Engineer: The target is an IS200/IS605 family transposase from bacteria: MSEYRRSAHTLYSLHYHFVCITKYRKPVLRGDVATEVRDLVREICRTQDIEILKWHVRLDHVHLLLSVPPHLAPSRVMQAIKGKTSHHLLMDRRKLREAFWGRHLWARGYFVSTSGNVTDDVIAEYIRLQGQDDEQFRVSD

The starting nanobody, numbered sequentially along its chain, is: QVQLVESGGGLVQAGGSLRLSCAASGFTISSSDTAWYRQAPGKEREWVAAILGPDGITKYADSVKGRFTISRDNAKNTVYLQMNSLKPEDTAVYYCYVQKSDEYWGQGTQVTVSA

This is the structural model for those sequences.
Amino acid sequence: MSEYRRSAHTLYSLHYHFVCITKYRKPVLRGDVATEVRDLVREICRTQDIEILKWHVRLDHVHLLLSVPPHLAPSRVMQAIKGKTSHHLLMDRRKLREAFWGRHLWARGYFVSTSGNVTDDVIAEYIRLQGQDDEQFRVSD
Amino acid sequence: QVQLVESGGGLVQAGGSLRLSCAASGFTISSSDTAWYRQAPGKEREWVAAILGPDGITKYADSVKGRFTISRDNAKNTVYLQMNSLKPEDTAVYYCYVQKSDEYWGQGTQVTVSA
């Protein structure tokens, strides 16, 4: 029973692993940048009744384990997190904004899984594949 | 309990080379994000190079690309910064930085590049 959450007529246990990486895997998520990412993620989750079970903020990526209400699609959750963090972080931080040419903090896409066994190797492989896509487009500039 | 011990700084002529070391104790660097930062007098601390997580990918600031190489030796629990073709503008205190759950900084080592 403690593993399950309730809404008005629903008993649920919906746990998602999410991973997203910074554009070009730029190692910018440290110090007050990382703190603001954490604060924004907390605020978004609180307002949408999402529980943060575990999280890790690394220099180039965020890994979240979230308990999500049944009415929220994983894509809506990630859209809110990526959009709000990118907007707020780039608005007030000129050096950060210059590093991304004022565009996007995060690479396109995200990893999502309901599997209980999302290992460091699985996460590292996703990050490697996503980073290769970014490097290909960057070279054409 | 966690310690980062930097070494290898010093005075070198322009065009010369130095190798900085950062030996870690109290945690394992192979799964951490590690980086070098530098700070010149009167300037903000700036990122130089990083070696990221278990996959070990390396990233460099544009100002040092092609001249500096970050590496790690997991058996010695040590991160290195090989600095080649040094310029006077590379003069700074260089700091080792490690992130996993928490952030850790070394004490810094002075690098001075004379013209």

All structures and binding effects here are computed, not measured.

In the first round, what's the verdict on binder Ser31 to Gly with Ile57 to Asp?

Analyst: Favourable: predicted binding improves, and the pair becomes the running best. In CDR1, Gly31 keeps the backbone hydrogen bond to target Arg58. In CDR2, Ile57 rested against target Arg25, whereas Asp57 forms a salt bridge with it. That charge pairing may help, but this round can't separate the mutations.

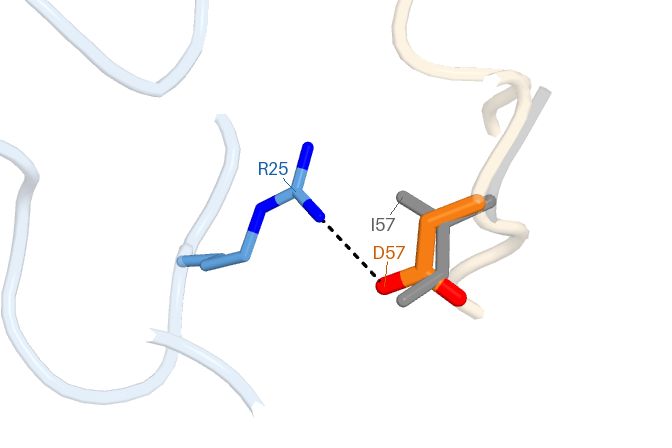
Ile57 to Asp beside target Arg25, with the old side chain gray, the new one orange and target residues blue. Each close-up shows one of several predicted models, with close polar atoms joined by dashes; the description keeps to bonds found in a majority of the models.

Engineer: Claim: the Pro54 to Thr variant and the running best bind about equally. True or false?

Analyst: False; the variant is predicted to bind better, so Thr54 stays. This CDR2 residue still meets the target's helical Ala124 and Ile127 but loses contact with its His61. The contacts don't explain the gain.

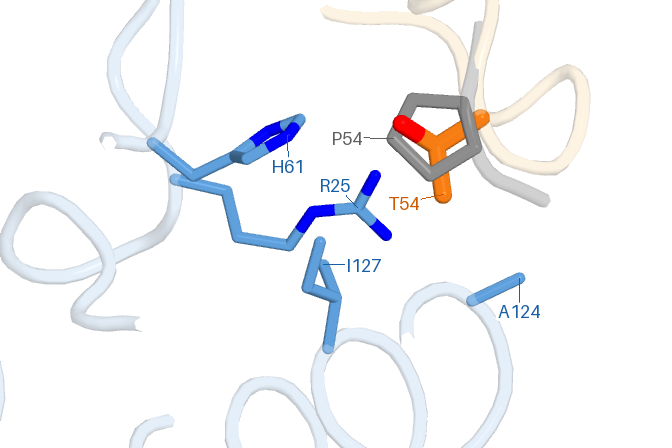
Pro54 to Thr, with target Arg25, His61, Ala124 and Ile127.

Engineer: Is binding worse or better with Ile29 to Val?

Analyst: Neither; it's predicted to be about unchanged, and Ile29 remains. Neither side chain at this CDR1 position makes lasting contact with the target.

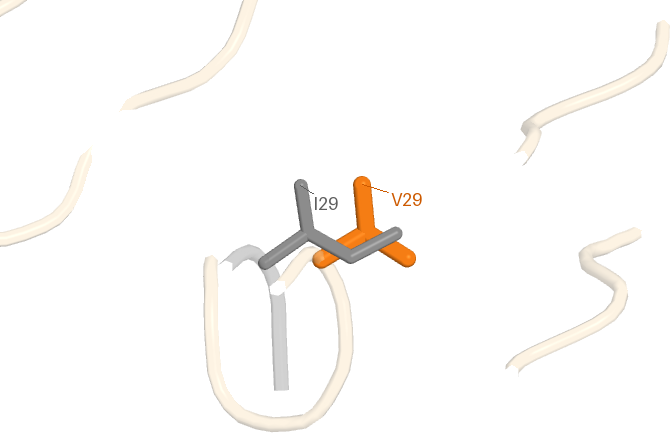
Ile29 to Val, with no target residue close enough to draw.

Engineer: What's the verdict on Asp33 to Glu?

Analyst: Very unfavourable, with far weaker predicted binding. Asp33, in CDR1, forms a salt bridge with target Arg58 and a hydrogen bond to the backbone of target Leu59. Glu touches both residues but loses those bonds, while still sitting near the target's like-charged Asp60. Its extra carbon probably misplaces the carboxylate.

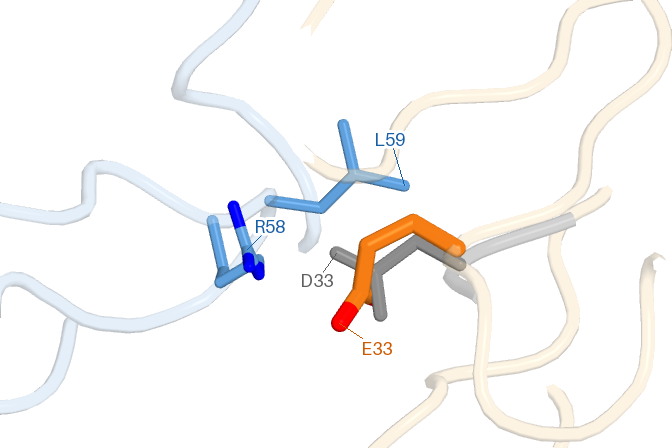
Asp33 to Glu, with target Arg58 and Leu59.

Engineer: Claim: Leu52 to Asp with Asp55 to Trp binds about as well as the running best. True or false?

Analyst: False; predicted binding is far worse, and the variant can't be placed reliably on the target. In CDR2, Leu52 lay against target Arg25 and Asp60, and Asp55 paired with that arginine. Putting an acid near Asp60 or losing the salt bridge could each hurt.

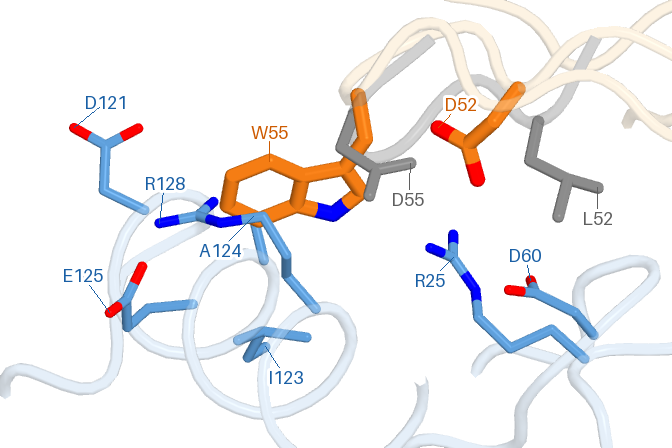
Leu52 to Asp and Asp55 to Trp, laid onto the earlier design's pose, with target residues including Arg25 and Asp60.

Engineer: Is binding worse or better with binder Gly31 back to Ser?

Analyst: Neither; the prediction is about level, so Gly31 stays. Either residue bonds to target Arg58 through its backbone. This suggests that Asp57 supplied the first round's gain.

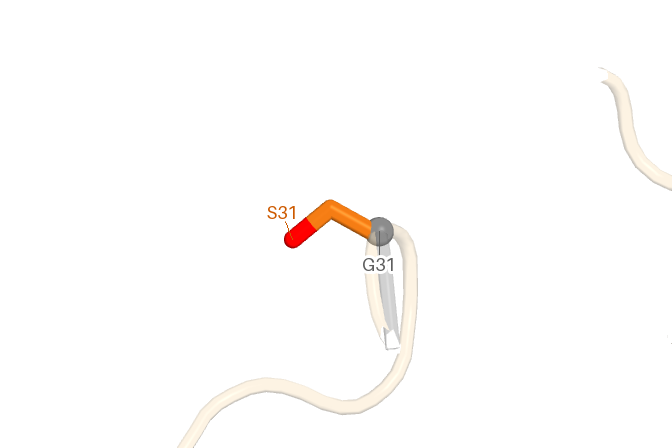
Binder Gly31 to Ser, with no target residue close enough to draw.

Engineer: What's the verdict on Asp55 to Gly?

Analyst: Unfavourable, with weaker predicted binding. The salt bridge to target Arg25 disappears, and Gly55 only grazes target Ala124. Binder Thr54 gains contacts, including a backbone hydrogen bond with Arg25, but these apparently can't replace the charge pair.

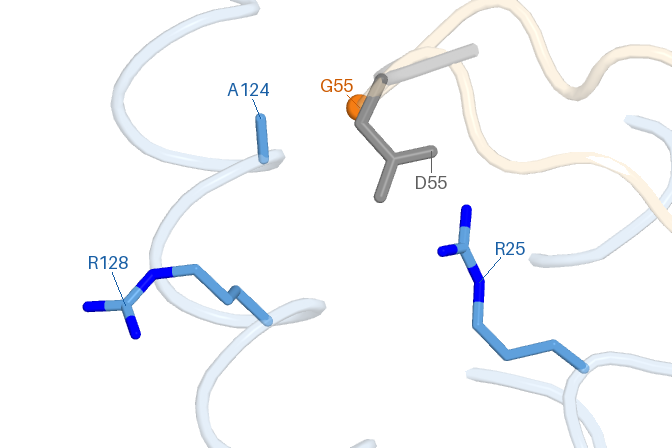
Asp55 to Gly, with target Arg25, Ala124 and Arg128.

Engineer: Claim: the Lys100 to Gln variant and the running best bind about equally. True or false?

Analyst: True, according to the prediction, and Lys100 remains. This CDR3 lysine only brushes target Arg58, and Gln has no persistent contact, so little seems at stake.

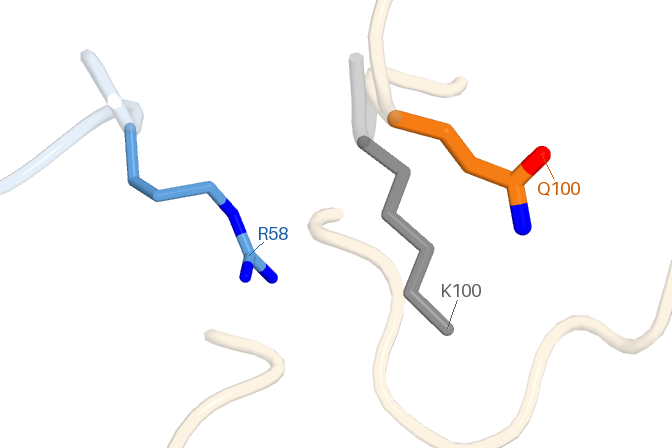
Lys100 to Gln, with target Arg58.

Engineer: Is binding worse or better with Asp33 to Leu?

Analyst: Far worse in the prediction, with no dependable binding pose. Leu resembles Asp in shape, but its hydrocarbon side chain can neither pair with target Arg58 nor hydrogen-bond to target Leu59, which likely explains the loss.

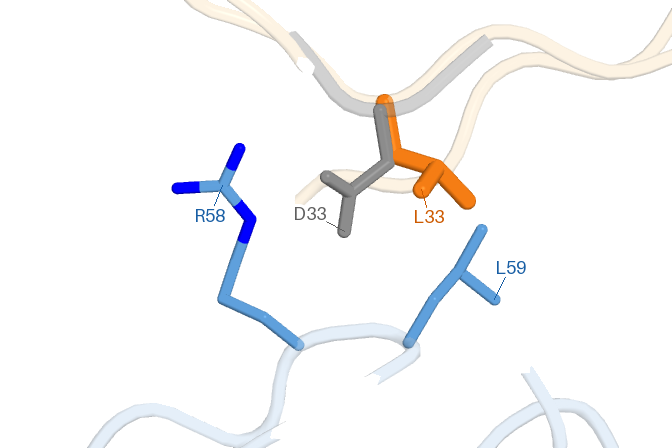
Asp33 to Leu, laid onto the earlier design's pose, with target Arg58 and Leu59.

Engineer: What's the verdict on Leu52 to His?

Analyst: Unfavourable: predicted binding weakens. His keeps Leu's contacts with target Arg25 and Asp60, reaches target Pro27 and hydrogen-bonds to the Arg25 backbone. However, binder Lys59 loses its own Pro27 contact and its hydrogen bond to the backbone of target Tyr24. The ring may gain at a neighbour's expense.

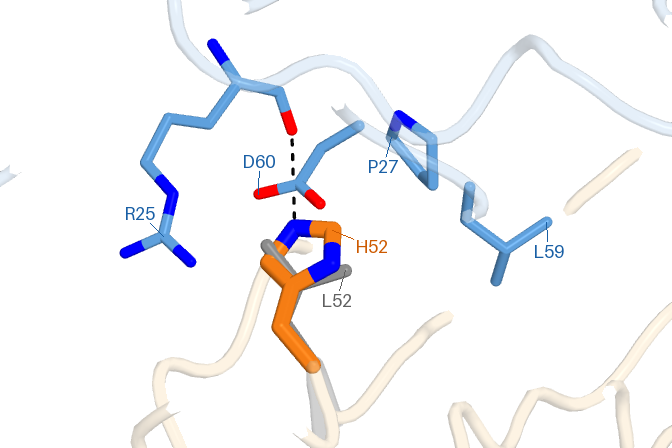
Leu52 to His, with target Arg25, Pro27, Leu59 and Asp60.

Engineer: Claim: the Thr34 to Met variant and the running best bind about equally. True or false?

Analyst: False; the variant is expected to bind better and becomes the running best. Neither residue at this CDR1 position holds a target contact, so the effect is presumably indirect. Binder Thr54 trades target Ile127 for Ile123, and binder Glu103 gains a salt bridge with target Arg30. That bridge also appears with the neutral Gly31 to Ser mutation, so the cause remains unclear.

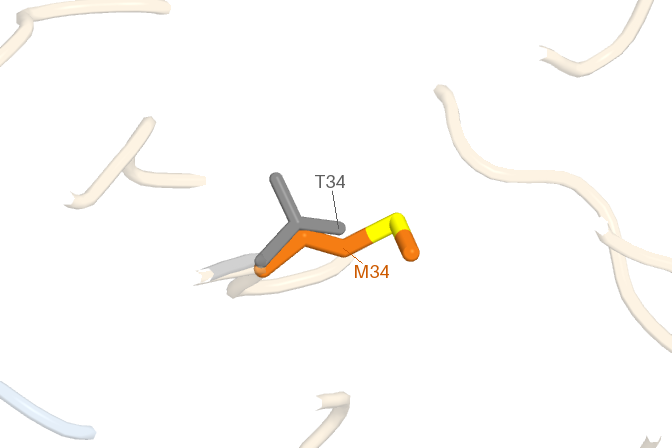
Thr34 to Met, with no target residue close enough to draw.

Engineer: Is binding worse or better with Thr54 to Phe?

Analyst: Worse, as modelled. Thr54 nestles against target Asp120, Ile123 and Ala124. Phe keeps these and reaches target Arg58, His61 and Ile127 too. The broader contact doesn't explain the decline, though the ring may be too bulky here.

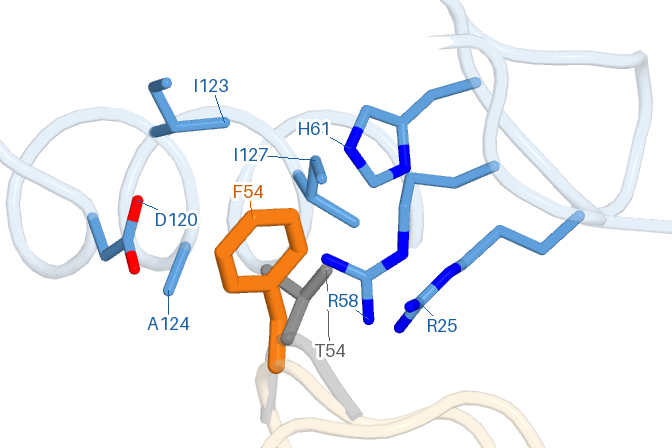
Thr54 to Phe, with target residues including Arg58, His61, Asp120, Ile123, Ala124 and Ile127.

Engineer: What's the verdict on Glu103 to Tyr?

Analyst: Unfavourable, with weaker computed binding. Glu103, in CDR3, has the salt bridge to target Arg30 and a hydrogen bond to the backbone of target Gly31. Tyr merely leans on that glycine. Binder Tyr37 and Tyr97 gain hydrogen bonds to this loop, but apparently don't compensate for the missing acid.

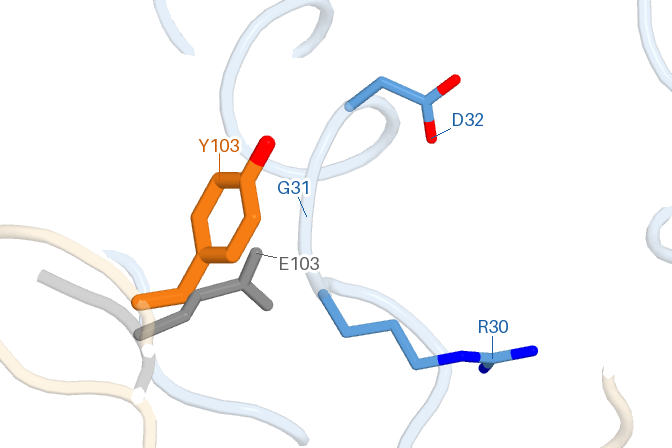
Glu103 to Tyr, with target Arg30, Gly31 and Asp32.

Engineer: Claim: the Tyr97 to Arg variant and the running best bind about equally. True or false?

Analyst: False; the variant is predicted to bind worse. The CDR3 tyrosine lies against target Arg30 and Leu59. Arg97 loses both contacts, and binder Glu103 loses its salt bridge. A positive charge is probably unwelcome beside Arg30.

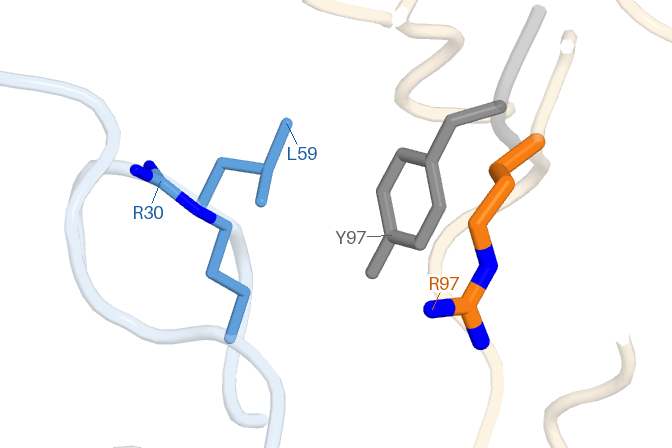
Tyr97 to Arg, with target Arg30 and Leu59.

Engineer: Is binding worse or better with Ser32 to Leu and Leu52 to Arg?

Analyst: Predicted binding is far worse, and no trustworthy pose emerges. Ser32, in CDR1, only skimmed target Arg58, while Leu52 sat against target Arg25 and Asp60. Arg52 might be repelled by Arg25, or Leu32 might crowd its surroundings; neither mutation is tested alone.

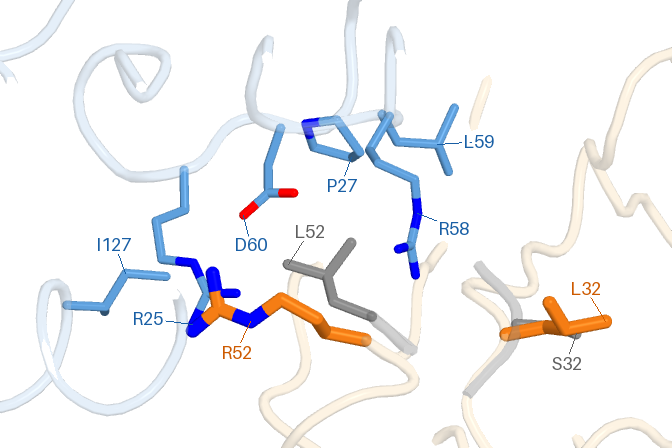
Ser32 to Leu and Leu52 to Arg, laid onto the earlier design's pose, with target residues including Arg25, Arg58 and Asp60.

Engineer: What's the verdict on Asp33 to Gly?

Analyst: Very unfavourable: predicted binding is far weaker. Gly33 keeps only faint contact with target Leu59, and binder Gly31 loses its backbone hydrogen bond to target Arg58. Together with Glu and Leu, this suggests the site needs both Asp's charge and its short reach.

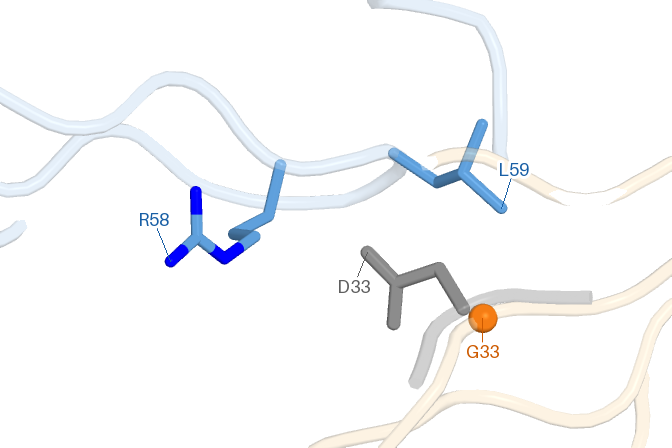
Asp33 to Gly, with target Arg58 and Leu59.

Engineer: Which design comes out best overall?

Analyst: The one combining Ser31 to Gly, Thr34 to Met, Pro54 to Thr and Ile57 to Asp. It's predicted to bind far better than the start, with a confidently modelled interface: QVQLVESGGGLVQAGGSLRLSCAASGFTISGSDMAWYRQAPGKEREWVAAILGTDGDTKYADSVKGRFTISRDNAKNTVYLQMNSLKPEDTAVYYCYVQKSDEYWGQGTQVTVSA

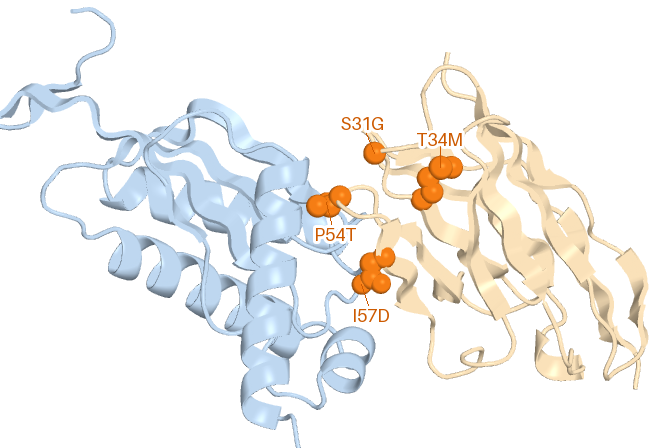
The final complex, with the target pale blue, the binder pale orange and side chains that differ from the start as orange spheres.

Engineer: What does this target want from a binder?

Analyst: The predictions favour well-placed acids facing its arginines: binder Asp33 at target Arg58, Asp55 and Asp57 at target Arg25, and Glu103 at target Arg30. Asp33 looks especially demanding, tolerating none of the replacements tried.

Around those charges, they favour the binder's aromatic Tyr97 against target Arg30 and Leu59, its nonpolar Leu52 between target Arg25 and Asp60, and its compact Thr54 against the helix bearing target Ala124. Met34 appears to help indirectly, while binder positions 29, 31 and 100 accept the modest swaps tried.

They argue against removing those acids, lengthening Asp33, or placing Arg at binder position 97, His at 52 or Phe at 54. Extra contacts alone don't ensure better predicted binding.